# Antibody Fv designs against a LuxR family regulatory protein

The target was a regulatory LuxR family protein from Enterobacteriaceae.

Target sequence: MDVLINGSLNNCHKLFPELTIWQLEIMVLYSAGLTQKEIASIKKISKQAVSKALNDSKDRYHLENLESIRYVFIARRLSHIPF

Starting Fv, with each chain numbered sequentially: VH: DVQLQESGPSLVKPSQTLSLTCSVTGDSITNDYWSWIRKFPGNRLEYMGYVESSESAVYNPSLKSRISITRDTSKNQYYLDLNSVTTEDTATYYCANEQLDYWGQGTLVTVSA VL: DIVLTQSPATLSVTPGNSVSLSCRASQSISDILHWYQQKSHESPRLLIKYASTRESGIPSRFRGRGRGTRFRLSINSVETEDFGMYFCQQRKSFPYTFGGGTKLEIK

Predicted complex (target, then binder):
Amino acid sequence: MDVLINGSLNNCHKLFPELTIWQLEIMVLYSAGLTQKEIASIKKISKQAVSKALNDSKDRYHLENLESIRYVFIARRLSHIPF
Amino acid sequence: DVQLQESGPSLVKPSQTLSLTCSVTGDSITNDYWSWIRKFPGNRLEYMGYVESSESAVYNPSLKSRISITRDTSKNQYYLDLNSVTTEDTATYYCANEQLDYWGQGTLVTVSA
Amino acid sequence: DIVLTQSPATLSVTPGNSVSLSCRASQSISDILHWYQQKSHESPRLLIKYASTRESGIPSRFRGRGRGTRFRLSINSVETEDFGMYFCQQRKSFPYTFGGGTKLEIK
Repeated sequence: MDVLINGSLNNCHKLFPELTIWQLEIMVLYSAGLTQKEIASIKKISKQAVSKALNDSKDRYHLENLESIRYVFIARRLSHIPF
Repeated sequence: DVQLQESGPSLVKPSQTLSLTCSVTGDSITNDYWSWIRKFPGNRLEYMGYVESSESAVYNPSLKSRISITRDTSKNQYYLDLNSVTTEDTATYYCANEQLDYWGQGTLVTVSA
Repeated sequence: DIVLTQSPATLSVTPGNSVSLSCRASQSISDILHWYQQKSHESPRLLIKYASTRESGIPSRFRGRGRGTRFRLSINSVETEDFGMYFCQQRKSFPYTFGGGTKLEIK
């Protein structure tokens, strides 16, 4: 059960077109505060698959560290919330 | 090594449903998202849609009312159903992961009366 | 839908010479353009992702460049194994679309 993500990521993906949908799913979970180990456990995938998705995302955005992935996610989501 | 193989009929009559299976070996289908692509005569490629780990699917709007992509994790397979086919649906059908870095060999499906 | 126009439709070349293939997008797609090769009787093979990044195992004679609406794939010193179809694909906006292809054939 994935209580953290409910439904398709297709609309969220419009804000992050630089990533694959798979990478986006991992980025969403990581940005929610989960560790790589927790993501691997919840998704029932290897820690290496999680690490690859996060590092590919970091490299795609030319970031210096994984923590900055969370900043990209938050900034784009906040800048696109209608008021 | 991840390998994909399409299976299903090579000939379908107009108005019937085209149903294809993609069998995945070398990895679990839960570790990726999975898509169908077709190549028409004349080398035109069309991205048909994909299925996510949540079993939600996203379809090309040109096909949305006719297409269904589903998966079965216990068999490590995913499926294409395309309803109400016409001769314009004659194409080589490929299964692939969502990033398109693993492809099946392709299967030609001819729609003919 | 974003339309990708590939040119030329056919490119004849003698092995050892270099070629350049063009892909033009109907609107900006940043660098979210990928190149595929398809040889006779084979499935497509990813060559270049994000305009310029070679996929693992792809020879260095393949180079991609471009951003926005104009993209090129260069093949330096074409080898006999390089003949076949080349397709570009955008993944900026769903539905993802492909160009019409360029056939690379022996002169």

All structures were models, and every verdict that a replacement strengthened, weakened or maintained binding came from computation, not measurement.

## Design 1. Heavy-chain S54W and light-chain K92R

Heavy-chain S54W and light-chain K92R together left predicted binding essentially unchanged. Heavy-chain Ser54, in CDR-H2, had only grazed target Gly7. The much larger tryptophan reached the target's N-terminus, packing against Met1, Asp2 and Ile5 and forming a hydrogen bond to the Ile5 backbone. In CDR-L3, Arg92 lay against target Pro17 as Lys92 had, consistent with the similar length and charge of the two side chains.

The added contacts brought no net benefit, perhaps because a chain terminus is often mobile and costly to hold in place. The starting design remained the incumbent, the best design so far and the basis for the next replacements.

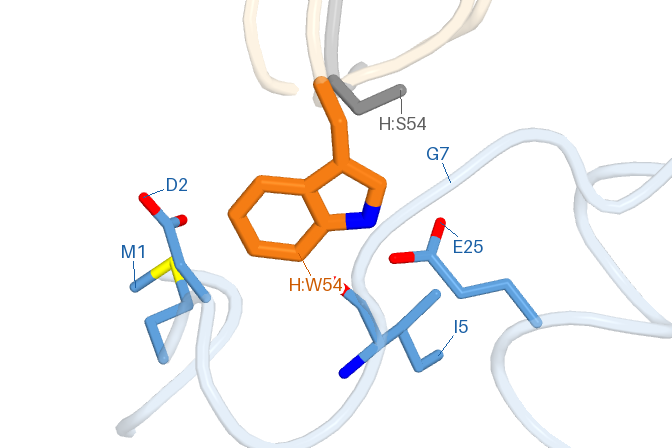
Heavy-chain S54W near target Met1, Asp2, Ile5, Gly7 and Glu25, with the old side chain in gray, the new one in orange and target residues in blue. In every panel, a dashed line is a polar contact in that particular model; the text follows the consensus of the predictions, so the two can differ.

## Design 2. Heavy-chain S53R and light-chain D31L

The combination of heavy-chain S53R and light-chain D31L ranked lower than the incumbent. Heavy-chain Ser53 had made hydrogen bonds to target Glu25 and Lys43, while light-chain Asp31, in CDR-L1, had formed a salt bridge with target Arg60. The variant could not be placed reliably on the target, so its contacts were unknown.

Leucine cannot form a salt bridge, and arginine at heavy-chain position 53 would bring bulk and positive charge close to target Lys43. Either replacement could have been responsible, and neither was kept.

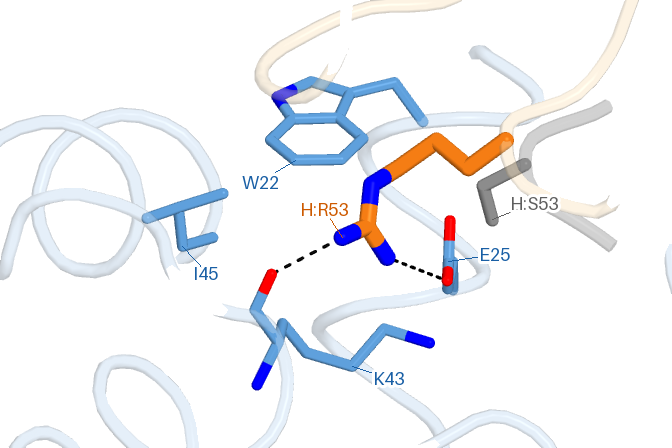
Heavy-chain S53R with target Trp22, Glu25, Lys43 and Ile45.

## Design 3. Heavy-chain S56N and light-chain Y96T

With heavy-chain S56N and light-chain Y96T, the modelled interaction became weaker. Heavy-chain Ser56 had rested against target Ser8, and light-chain Tyr96, in CDR-L3, had made only glancing contact with target His13 and Ile21. No dependable arrangement of the new complex emerged.

These modest contacts did not readily explain the loss. An aromatic residue at this point in CDR-L3 often supports the junction between the variable domains, so threonine might have altered the shape of the binding site. Both replacements were discarded.

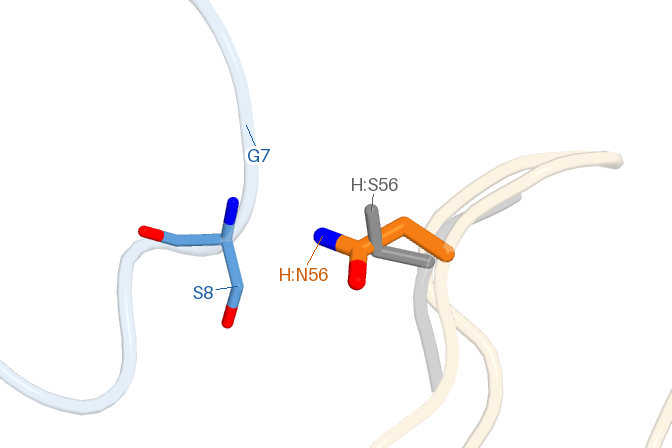
Heavy-chain S56N with target Gly7 and Ser8, the variant superimposed on the earlier design's pose.

## Design 4. Light-chain I32M

Light-chain I32M reduced predicted binding. Ile32, in CDR-L1, had packed against target Pro17 and Glu18, and the methionine variant gave no trustworthy binding geometry. Both side chains are hydrophobic, but isoleucine is compact and branched near the backbone, whereas methionine is long and flexible. The result suggested that this target loop called for a particular shape as well as a nonpolar surface. Ile32 was retained.

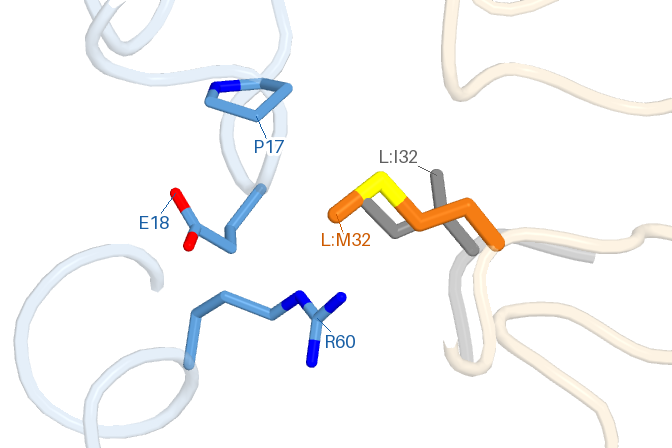
Light-chain I32M with target Pro17, Glu18 and Arg60.

## Design 5. Light-chain Y50N

The design carrying light-chain Y50N ranked higher than the incumbent. Tyr50, in CDR-L2, had packed against target Glu18 and Arg60 and made a hydrogen bond to the Glu18 backbone. Asn50 gave up the Glu18 contacts but stayed against Arg60 and formed a hydrogen bond with it. An amide oxygen is a good acceptor for the guanidinium group of arginine, which here also paired with light-chain Asp31.

Elsewhere, heavy-chain Glu98 in CDR-H3 gained a hydrogen bond to the backbone of target Trp22. Removing the bulky ring may therefore have let the Fv settle differently, with benefits beyond the replaced position. This design became the incumbent, and light-chain Asn50 was carried forward.

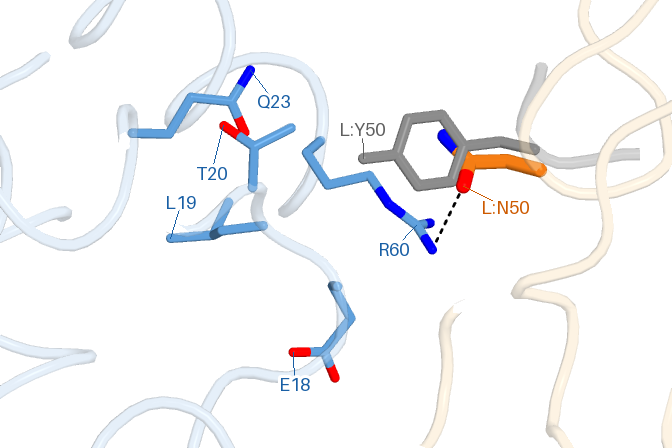
Light-chain Y50N with target Glu18, Leu19, Thr20, Gln23 and Arg60.

## Design 6. Light-chain D31R

Predicted binding fell sharply with light-chain D31R. The replacement put a positive side chain where Asp31 had formed its salt bridge with target Arg60, and the complex could no longer be modelled with confidence. Loss of the ion pair, compounded by repulsion between the arginines, was the likely cause. Unlike design 2, this design changed position 31 alone and so showed its importance directly. The incumbent kept Asp31.

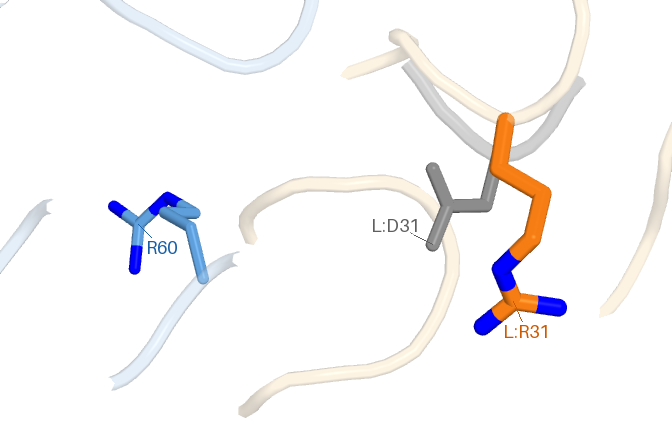
Light-chain D31R with target Arg60.

## Design 7. Heavy-chain Y33D and E98P

Heavy-chain Y33D and E98P together made the modelled interaction much weaker. Tyr33, in CDR-H1, had packed against target Ile21 and Trp22 and made a hydrogen bond to Glu25. Glu98 had lain against target Thr20 and Ile21, with hydrogen bonds to the backbone of Ile21 and Trp22. The variant's position on the target was uncertain.

Both replacements affected the same helical stretch of the target. Aspartate would remove an aromatic surface and bring negative charge near target Glu25. Proline lacks the carboxylate that can accept hydrogen bonds from backbone amides, and it could also distort CDR-H3. Their separate costs could not be determined, and the pair was rejected.

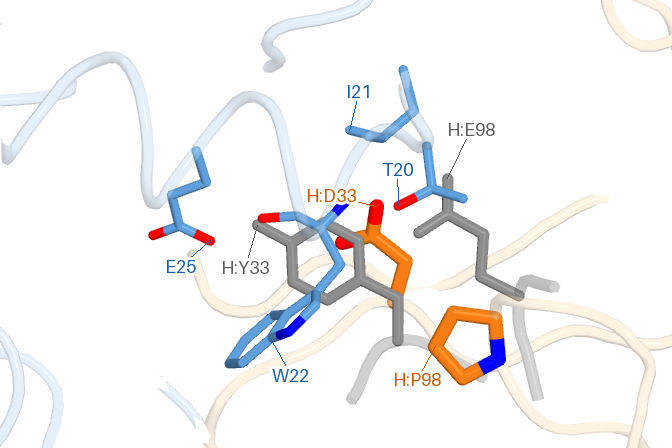
Heavy-chain Y33D and E98P with target Thr20, Ile21, Trp22 and Glu25, the variant overlaid on the earlier design's pose.

## Design 8. Heavy-chain D32Y and light-chain D31N

Pairing heavy-chain D32Y with light-chain D31N gave a design that ranked far lower, with no reliable model of the complex. Heavy-chain Asp32 had only brushed target Trp22, whereas light-chain Asp31 had supplied the salt bridge to Arg60.

Asparagine preserves the approximate size of aspartate but removes its charge. The outcome thus agreed with designs 2 and 6 in suggesting a need for negative charge at light-chain position 31, although the bulky heavy-chain tyrosine could also have contributed. The incumbent stood.

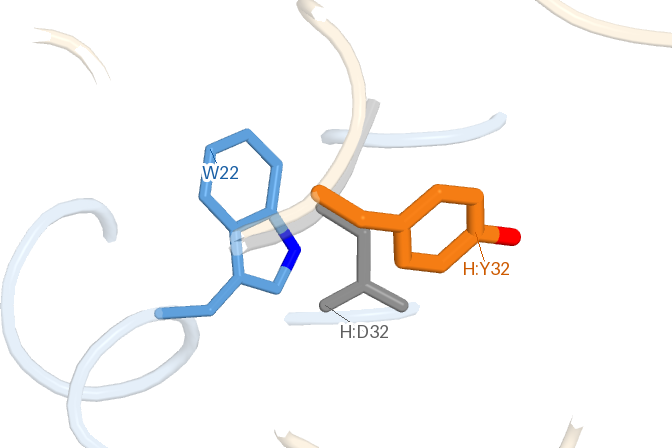
Heavy-chain D32Y beside target Trp22.

## Design 9. Light-chain N50E

Light-chain N50E weakened the modelled interaction. Glu50 still packed against target Arg60 and formed a salt bridge in place of the hydrogen bond made by Asn50, so the contacts alone did not account for the decline.

Because light-chain Asp31 already paired with Arg60, another carboxylate may have added little while being costly to strip of water, and target Glu18 was also nearby. The shorter, neutral asparagine appeared to suit the site better and was retained.

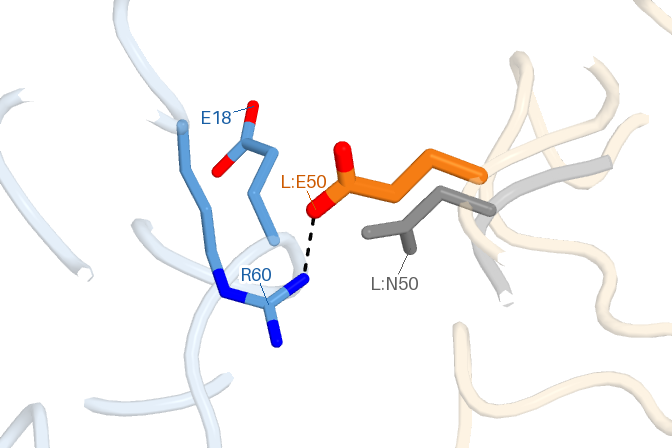
Light-chain N50E with target Glu18 and Arg60.

## Design 10. Light-chain I32L and N50G

Light-chain I32L and N50G greatly reduced predicted binding. In the incumbent, Ile32 packed against target Pro17, and Asn50 both packed against and hydrogen-bonded to target Arg60. The variant did not settle into a credible pose.

Glycine left no side chain to engage Arg60. Leucine moved the branch point at position 32, which might have disturbed the fit, as methionine seemed to do in design 4. The blame could not be divided between them, and neither was carried forward.

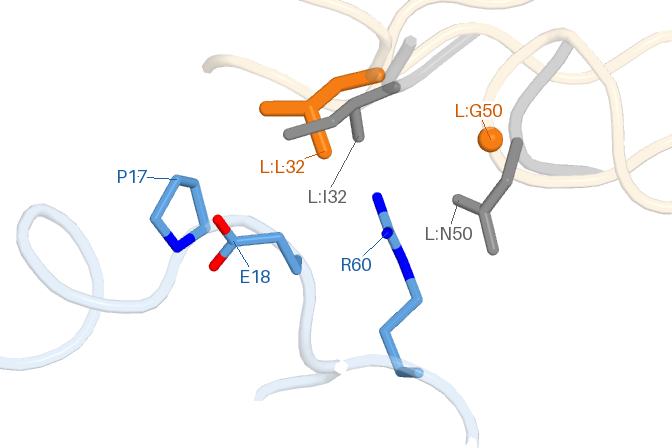
Light-chain I32L and N50G with target Pro17, Glu18 and Arg60.

## Design 11. Light-chain F94W

With light-chain F94W, the design ranked below the incumbent. Phe94, in CDR-L3, had made only marginal contact with target Asn10, and tryptophan did no more. The differences lay elsewhere: heavy-chain Glu98 lost its packing against target Thr20 and its hydrogen bonds to the backbone of Ile21 and Trp22. The larger ring may have shifted the Fv enough to disengage CDR-H3. Phe94 was kept.

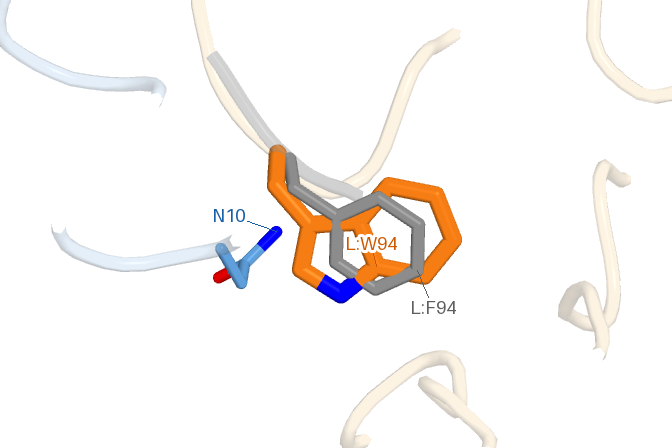
Light-chain F94W beside target Asn10.

## Design 12. Heavy-chain E52A

Heavy-chain E52A had no appreciable effect on predicted binding. Glu52, in CDR-H2, had packed against target Ser8 and made hydrogen bonds to Ser8 and the Leu9 backbone. Alanine maintained no contact with the target, and neighbouring heavy-chain Ser53 also lost its hydrogen bonds to target Glu25 and Lys43.

These polar contacts evidently contributed little overall, possibly because water could satisfy the same groups about as well. With no gain, the replacement was not adopted.

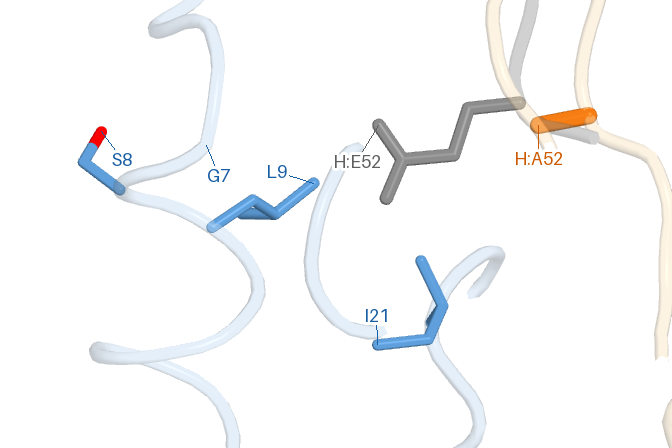
Heavy-chain E52A with target Gly7, Ser8, Leu9 and Ile21.

## Design 13. Heavy-chain Y33F and light-chain N50Q

The modelled interaction was far weaker with heavy-chain Y33F and light-chain N50Q, and the binding geometry was unresolved. Phenylalanine retained the ring that had packed against target Ile21 and Trp22 but lacked the hydroxyl that had bonded to Glu25. Glutamine retained the amide with which Asn50 had engaged target Arg60 but extended it by a methylene group.

Glutamine shares its length with the glutamate of design 9, so excess reach at light-chain position 50 was a plausible explanation. This design alone could not separate that effect from loss of the hydroxyl. The incumbent was unchanged.

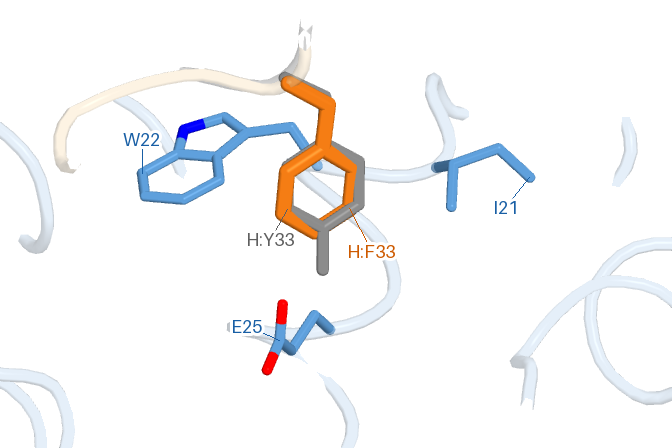
Heavy-chain Y33F with target Ile21, Trp22 and Glu25.

## Design 14. Light-chain F94S

Light-chain F94S ranked about level with the incumbent. Serine lost the slight contact between Phe94 and target Asn10. Heavy-chain Glu52 also lost its hydrogen bond to target Ser8, and heavy-chain Ser53 lost those to Glu25 and Lys43.

As in design 12, these CDR-H2 bonds appeared dispensable. Comparison with design 11 suggested that light-chain position 94 tolerated a smaller side chain more readily than a larger one. The incumbent retained Phe94.

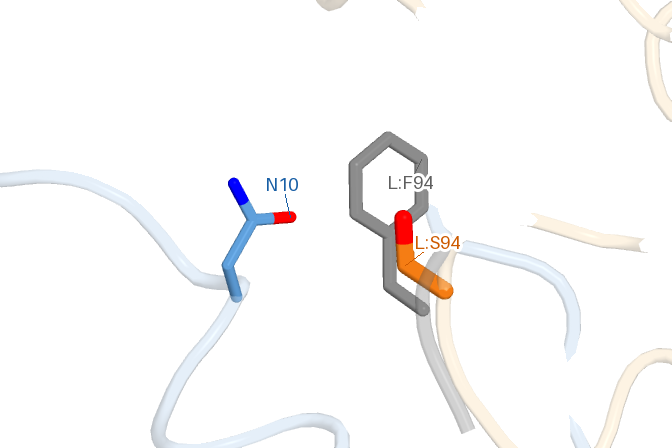
Light-chain F94S beside target Asn10.

## Design 15. Heavy-chain Y33F and Y50L

Heavy-chain Y33F and Y50L together improved predicted binding greatly. Phe33 preserved the packing against target Ile21 and Trp22 while giving up the hydrogen bond to Glu25. In CDR-H2, Tyr50 had packed against target Ile21, which Leu50 only skimmed. Heavy-chain Ser53 again lost its hydrogen bonds to target Glu25 and Lys43.

The contacts did not explain so large a gain. Both replacements removed hydroxyl groups, and a less polar, less crowded surface may have accommodated Ile21 and Trp22 better, but neither replacement was tested alone. The result did show that Phe33 could be accommodated, which cast more suspicion on light-chain N50Q in design 13. This design became the incumbent.

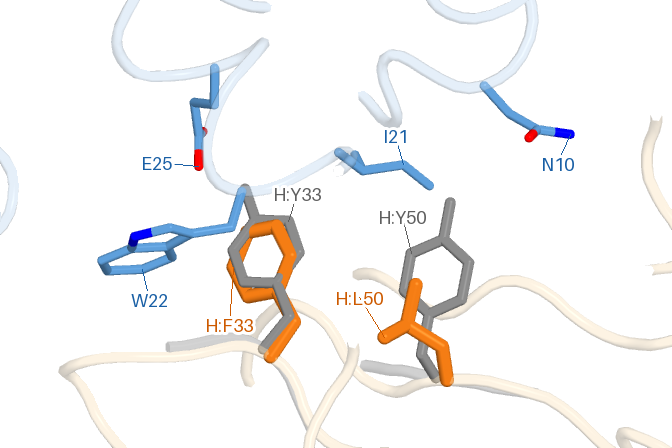
Heavy-chain Y33F and Y50L with target Asn10, Ile21, Trp22 and Glu25.

## The final design and the target's preferences

Design 15 was the best overall and ranked far higher than the starting Fv. It carried light-chain Y50N with heavy-chain Y33F and Y50L, and its interface was predicted with moderate confidence.

Final sequence: VH: DVQLQESGPSLVKPSQTLSLTCSVTGDSITNDFWSWIRKFPGNRLEYMGLVESSESAVYNPSLKSRISITRDTSKNQYYLDLNSVTTEDTATYYCANEQLDYWGQGTLVTVSA VL: DIVLTQSPATLSVTPGNSVSLSCRASQSISDILHWYQQKSHESPRLLIKNASTRESGIPSRFRGRGRGTRFRLSINSVETEDFGMYFCQQRKSFPYTFGGGTKLEIK

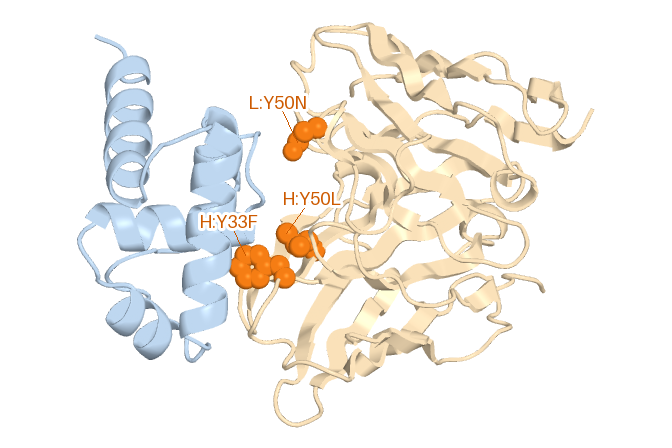
The whole final complex, with the target in pale blue, the binder in pale orange and side chains that differ from the start as orange spheres.

The predictions favored a binder that engaged two main regions of the target. At Thr20, Ile21 and Trp22, they favored an aromatic ring at heavy-chain position 33, best as phenylalanine combined with heavy-chain Leu50. Heavy-chain Glu98 supplied hydrogen bonds to the target backbone there, and heavy-chain Gln99 packed against Thr20. At Arg60 and the nearby Pro17–Glu18 loop, they favored a negatively charged aspartate at light-chain position 31, a short neutral amide at light-chain position 50 and the compact, branched isoleucine at light-chain position 32.

The predictions weighed against removing or reversing the charge of light-chain Asp31, lengthening light-chain Asn50, reshaping light-chain Ile32, enlarging light-chain Phe94, or replacing heavy-chain positions 33 and 98 together with aspartate and proline. They gave little reward for hydrogen bonds to target Ser8, Glu25 and Lys43 or for added packing at the target's N-terminus. Heavy-chain Glu55 remained close to the like-charged target Asp2, a possible liability that was not tested. Overall, the predictions favored nonpolar cover for target Ile21 and Trp22, polar partners for their backbone, and a carboxylate with a neutral amide beside Arg60.